Designing a minibinder against a folate pathway pyrophosphokinase

The site on 2-amino-4-hydroxy-6-hydroxymethyldihydropteridine pyrophosphokinase posed a problem of mixed chemistry. Aliphatic and aromatic side chains lay beside histidine, glutamine, lysine and exposed backbone, so a binder had to cover nonpolar surface without stranding polar groups away from water.

Target sequence: MAAKVSAFIGIGANLGDARVQVEQALAALARLPQSRLTAQSRLFRTAPVDAGGDDFINAVARIETELPAPALLEQLQALELAAGRERPFRNAPRTLDLDLLLYGDQVIDTPALTVPHPRLAQRAFALIPLLQIDPFISIPGHGAAHQFVPRVADQAITKL

Starting binder, 64 residues: YEKELSKLTPKAAEKYIGDFLSMLYNFGGFQLRHGLLKISEVEDFVKESFKPWVKWVQETEARQ

Modelled complex:
Amino acid sequence: MAAKVSAFIGIGANLGDARVQVEQALAALARLPQSRLTAQSRLFRTAPVDAGGDDFINAVARIETELPAPALLEQLQALELAAGRERPFRNAPRTLDLDLLLYGDQVIDTPALTVPHPRLAQRAFALIPLLQIDPFISIPGHGAAHQFVPRVADQAITKL
Amino acid sequence: YEKELSKLTPKAAEKYIGDFLSMLYNFGGFQLRHGLLKISEVEDFVKESFKPWVKWVQETEARQ
Repeated sequence: MAAKVSAFIGIGANLGDARVQVEQALAALARLPQSRLTAQSRLFRTAPVDAGGDDFINAVARIETELPAPALLEQLQALELAAGRERPFRNAPRTLDLDLLLYGDQVIDTPALTVPHPRLAQRAFALIPLLQIDPFISIPGHGAAHQFVPRVADQAITKL
Repeated sequence: YEKELSKLTPKAAEKYIGDFLSMLYNFGGFQLRHGLLKISEVEDFVKESFKPWVKWVQETEARQ
């Protein structure tokens, strides 16, 4: 039997019924091969990076998986692509974003994959939902995740 | 952190308390400021977070 790893997935959507898209992504994550959804944060609303978009709905999921990190990344990319096919016109609502935030206690730094996600400690929309799942979680190579909260204190985030 | 409680020495206890207080200040404070926790929920959050420590202390005193 392959070893199981806890991986944390950042989820974001900002267009159409973004809440439904995030909820559908959580369901899809629960159905990934060799994987099981073990926790999820609440859903949060955050401001878009540019002034032209709707608010994002964000969450973090924890999955227990036997998939190696590159294979898990491929699965996440496939889910993003499938969600994109539901945008039938130019300037349609942006589709699903799925980020691999953490993969066990591993540090991975290859051209294809960086884990911990390089911007995890800089973005409230990933950091805060992650901490809701585990307030004491560490970011491998960096220390306890809650130590980075002061750096994102001015980023707007509300719960749904 | 529950695994660390089984190895609780004075040094480990100090580290646990320090990490807990830092988490409350950083993450707890953020949540209150942003309305992600209500005041009424803070007490429960603190109690649940501290339960393993209280249990360990009680068990250690019972052995004396």

All structures and changes in binding described here were computed, and none was measured. Each round mutated the best design so far, called the template, and was judged against it.

In the starting model, the binder's second helix supplied most of the interface through F20, M23, N26, F27, F30 and H34. Loop residues Y1 and L36 reached the target on either side.

Round 1. D19N+N26K+F27Y altered three binder residues. D19 had grazed target F136 and H146, N26 had hydrogen-bonded to H146 and touched P150, and F27 had rested on I128, L131, Q132 and P135. The variant ranked far lower, and no reliable binding mode emerged. Lost hydrogen bonds or a hydroxyl in a largely nonpolar patch could have been responsible, but the mutations were not separated.

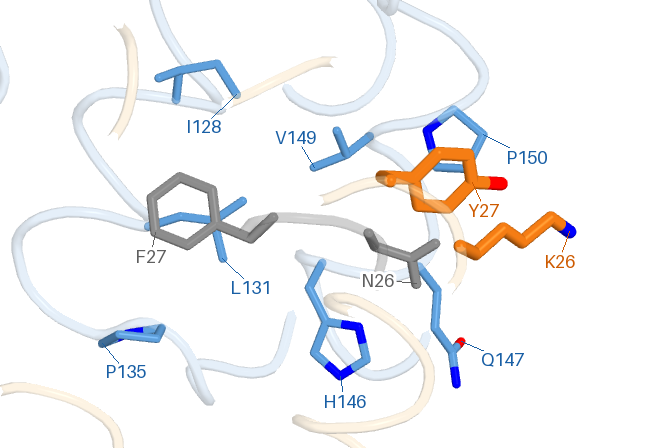
F27Y and N26K are overlaid on the earlier pose near target I128, L131, H146 and P150, with old side chains gray, new ones orange and target residues blue. Here and below, any dashes link polar atoms that lie close in one sampled model; some don't hold up in repeat predictions, and the text doesn't count them.

Round 2. E41M replaced a glutamate in the binder's third helix that only brushed target K159. Predicted binding was much weaker, with no dependable pose. Removing a charge near the lysine may have mattered, although so marginal a contact hardly explained the size of the effect.

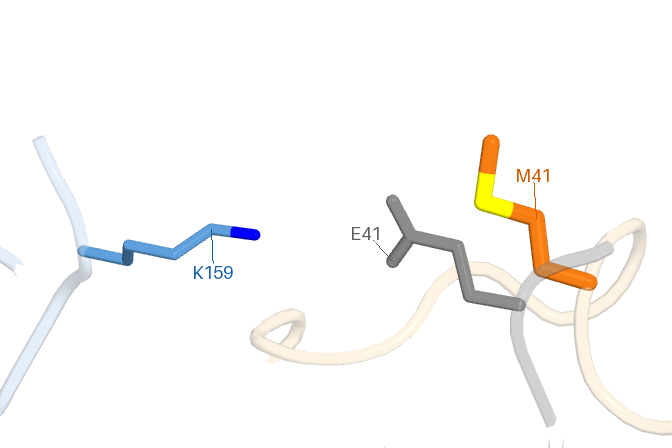
E41M is shown beside target K159.

Round 3. M23K changed a methionine that lay against target P135, F136 and H146. The mutation was predicted to be strongly deleterious, and the binder could not be placed with confidence. Lysine resembles methionine in length, but its charged tip was probably costly to bury among these rings.

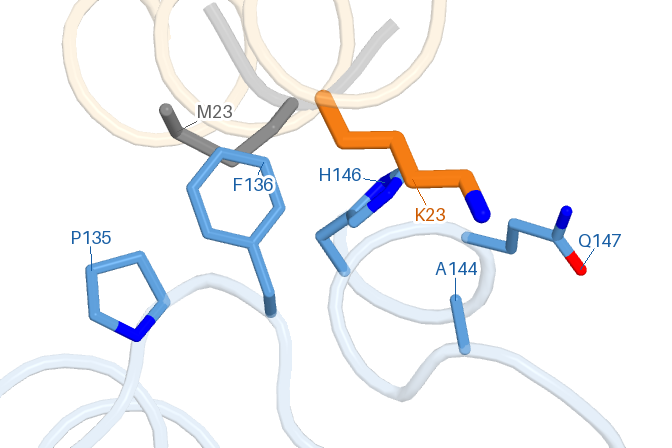
M23K is superimposed on the earlier pose near target P135, F136 and H146.

Round 4. In L36M+E41V+F45S, binder L36 had packed against target F44, I157, T158 and K159, E41 had skimmed K159, and F45 had made no lasting target contact. Predicted affinity was far lower and the pose uncertain. The cause could have been altered packing, the lost charge or a destabilized binder fold.

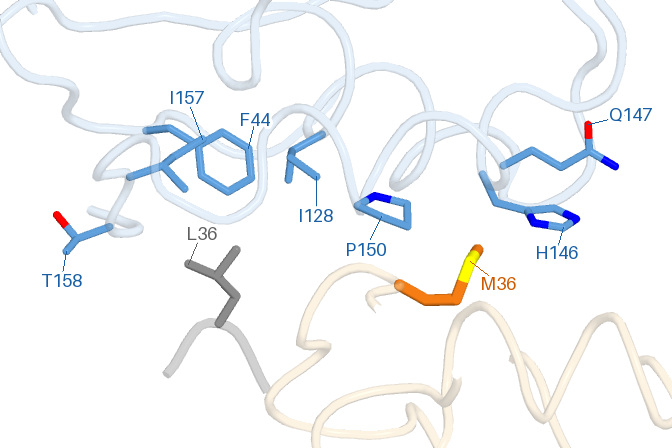
L36M is overlaid on the earlier pose near target F44, I157 and T158.

Round 5. F30V shortened a side chain that spanned target I128, V149, V152, A153 and I157. The variant ranked much lower and yielded no trustworthy complex. Valine was presumably too short to fill this broad aliphatic hollow, and it also suits helices poorly.

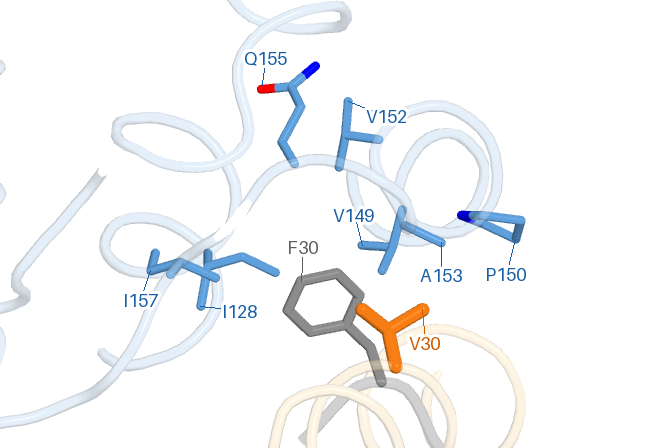
F30V is shown among target I128, V149, V152, A153 and I157.

Round 6. P52A replaced a third-helix proline that had no persistent contact with the target. It was predicted to be strongly beneficial and became the template. Binder A52, W53 and W56 now packed on target F136, while Y1 left it, and E41 formed a salt bridge with K159. Proline lacks the amide hydrogen used in helical bonding, so alanine plausibly let the helix settle and present both tryptophans.

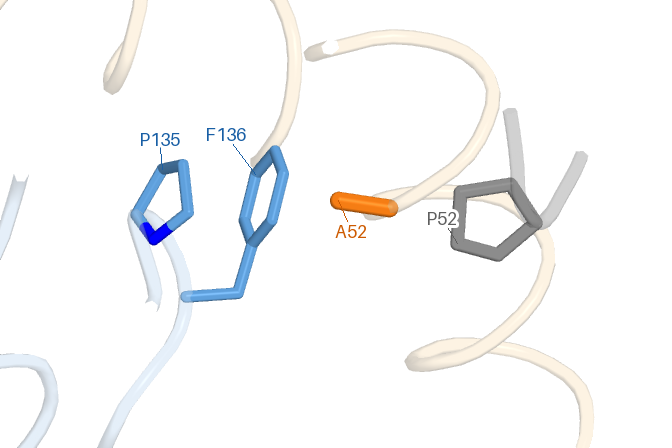
P52A is shown near target P135 and F136, with the old binder laid onto the new pose.

Round 7. L36S put a small polar residue in place of the loop leucine that covered target F44, I157, T158 and K159. Predicted binding was weaker. Serine touched only K159, to which its backbone hydrogen-bonded. Binder F30 also lost contact with target V152, and the E41 salt bridge disappeared. The hydrogen bond apparently could not repay these losses.

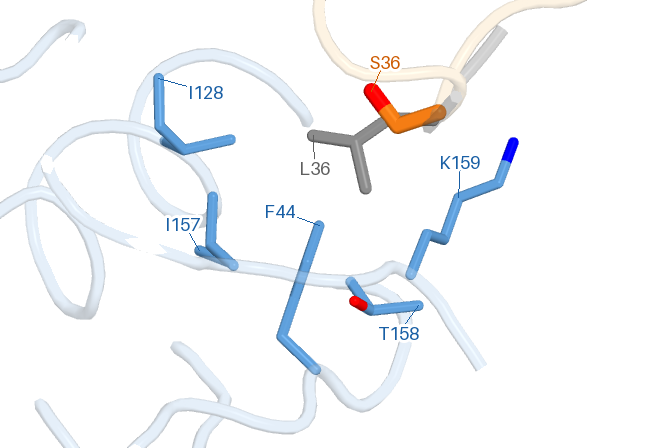
L36S is shown with target F44, I157, T158 and K159.

Round 8. I39P changed a third-helix residue that did not regularly meet the target. It was predicted to be neutral and was not kept. Proline likewise stayed clear, although hydrogen bonds appeared from binder H34 to the target Q155 backbone and from the L36 backbone to K159. Proline is often tolerated near the start of a helix, which may have applied here.

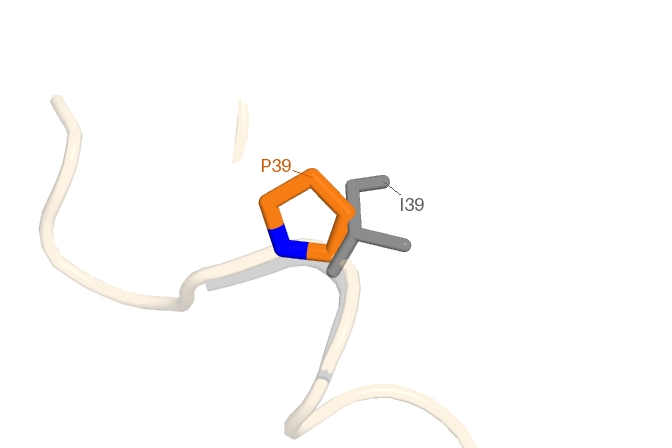
I39P is shown with no target residue close enough to draw.

Round 9. Y1F removed the hydroxyl from the binder's first residue, which no longer held a steady target contact. The variant ranked higher and became the template. F1 made no steady contact either, so the interface offered no explanation for the gain.

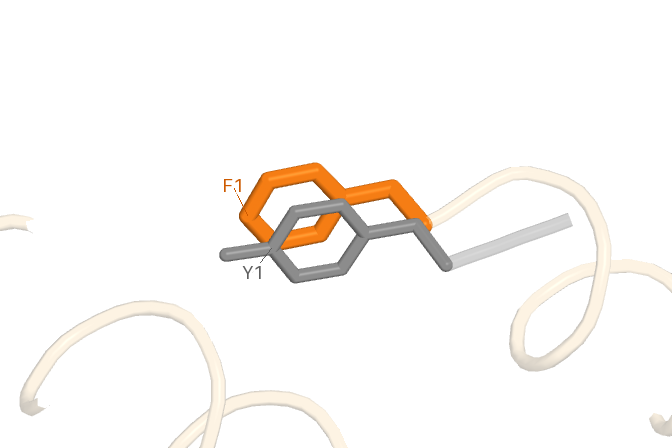
Y1F appears without any target residue in drawing range.

Round 10. S22L enlarged a second-helix serine that lightly touched target H146. Predicted affinity was essentially unchanged, and the template was retained. Leucine did pack against H146, but covering more of this polar ring seemed to be worth little.

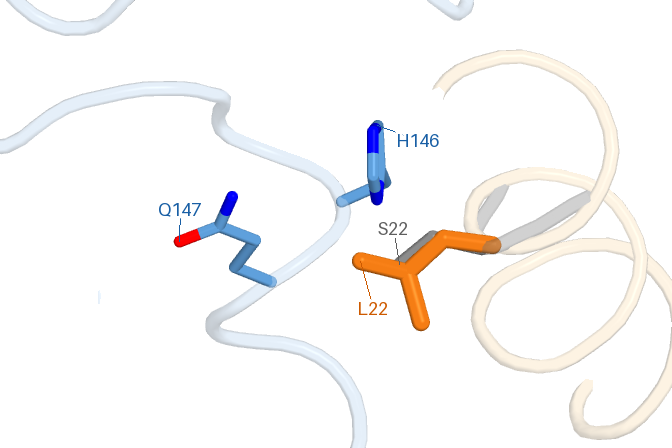
S22L is shown beside target H146 and Q147.

Round 11. F27A removed the binder ring that sat on target I128, L131 and Q132. Predicted binding was far weaker. Alanine scarcely reached L131, and a new contact between binder A52 and target P135 did not compensate. The truncation probably left a cavity in the middle of the interface.

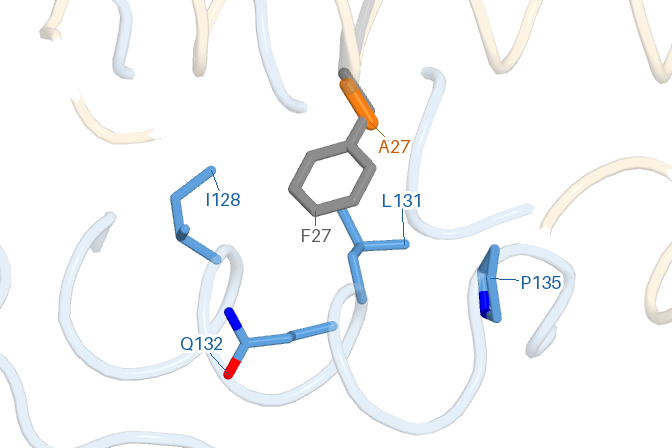
F27A is shown with target I128, L131, Q132 and P135.

Round 12. F20W enlarged a second-helix ring that leaned on target F136. The variant ranked about level with the template and was set aside. Tryptophan met the same residue, suggesting that its extra surface found nothing more to cover.

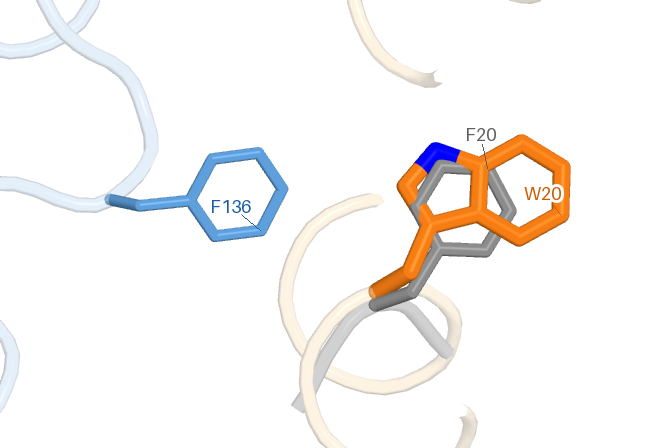
F20W is shown next to target F136.

Round 13. L36F replaced the leucine that packed on target F44, I157, T158 and K159 and hydrogen-bonded to K159 through its backbone. The mutation was predicted to be strongly deleterious. Phenylalanine kept these contacts and added I128, but binder F30 lost target V152. The rigid ring may have crowded its neighbor. Together with L36S, this suggested a space suited to a medium-sized hydrophobic residue.

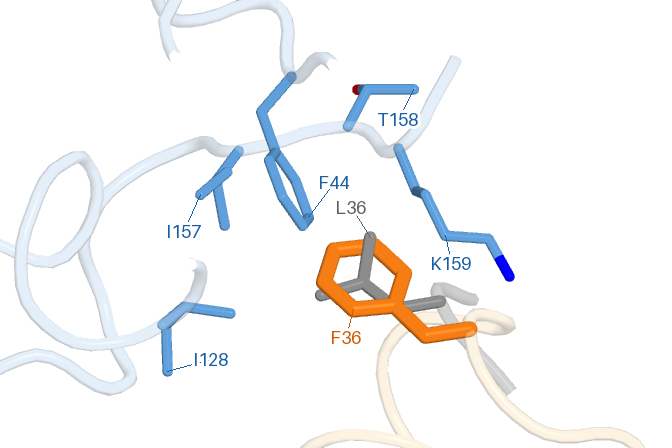
L36F is shown among target F44, I128, I157, T158 and K159.

Round 14. K47E reversed a charge on the binder's third helix, at a position without sustained target contact. The change was predicted to be neutral and was not carried forward. Glutamate also stayed off the target, probably leaving either charge comfortably solvated.

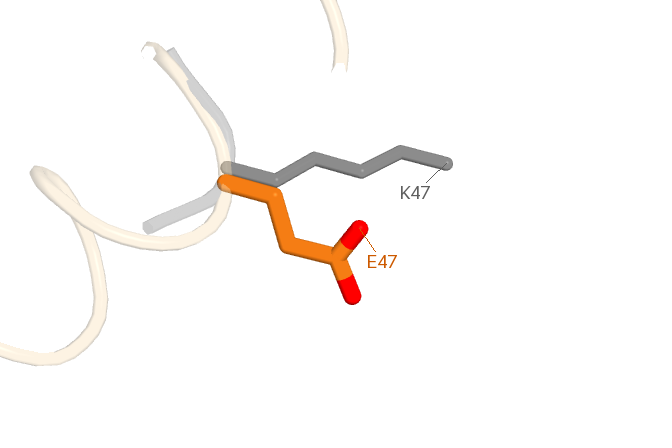
K47E is shown with no target residue near enough to include.

Round 15. E14K+M23F+N26L changed three second-helix residues. E14 had no stable target contact, M23 lay on target P135, F136 and H146, and N26 hydrogen-bonded to the side chain and backbone of H146 while touching P150. Predicted affinity was higher, and all three mutations entered the template. K14 remained off the target, F23 kept the methionine's partners, and L26 packed on H146, Q147 and P150. The asparagine's hydrogen bonds were gone, but binder S22 gained one to H146. Better nonpolar coverage was a plausible reason, though no single mutation could be credited.

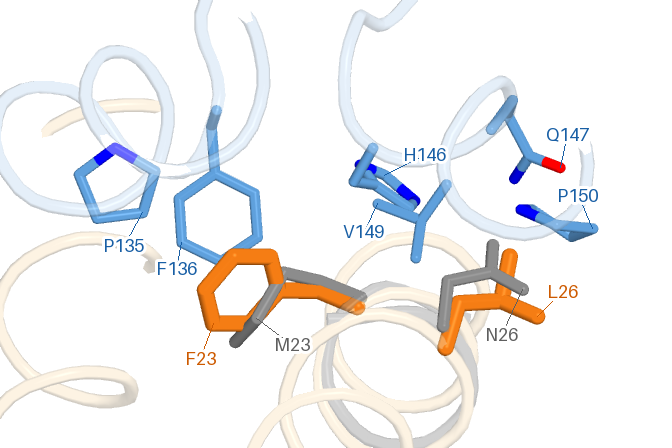
N26L and M23F are shown with target P135, F136, H146, Q147 and P150.

Round 16. F23H placed a smaller, polar ring where phenylalanine contacted target P135, F136 and H146. The variant ranked lower and was dropped. Histidine retained P135 and F136, but both it and binder L26 lost their packing on H146. As with M23K, the result suggested that this position preferred a nonpolar side chain.

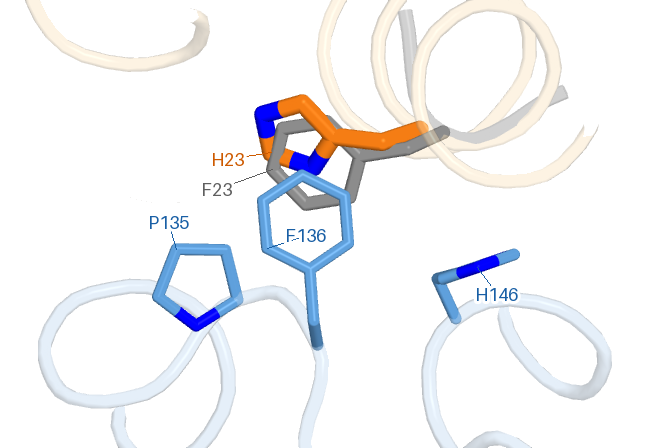
F23H is shown with target P135, F136 and H146.

The best design came from round 15 and carried Y1F+E14K+M23F+N26L+P52A. It ranked far higher than the starting binder, and its interface was predicted with confidence.

Final binder: FEKELSKLTPKAAKKYIGDFLSFLYLFGGFQLRHGLLKISEVEDFVKESFKAWVKWVQETEARQ

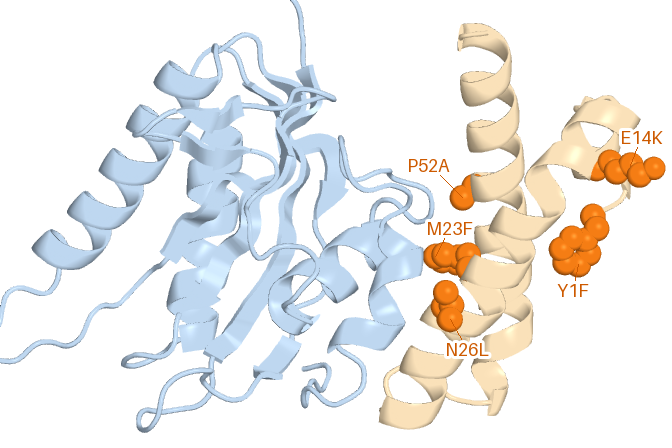
The final complex is shown with the target pale blue, the binder pale orange and the side chains that differ from the start as orange spheres.

For this target, the predictions favored a helix bearing large nonpolar side chains. Binder F27 covered target I128 and L131, and F30 filled the hollow formed by I128, V149, V152, A153 and I157. Position 23 suited phenylalanine or methionine against P135, F136 and H146, while loop position 36 suited leucine against F44 and I157 through K159. Alanine at binder position 52 was strongly preferred to proline and joined W53 and W56 around target F136.

Supporting contacts in the final model came from binder L26 on target H146, Q147 and P150, and from hydrogen bonds linking S22 to H146 and Q147, H34 to the A153 backbone, and W56 to the F136 backbone. The predictions argued against shrinking F27 or F30, placing lysine or histidine at 23, using serine or phenylalanine at 36 and, less clearly, removing the charge of E41. Extra bulk at 20 or 22 brought no predicted gain.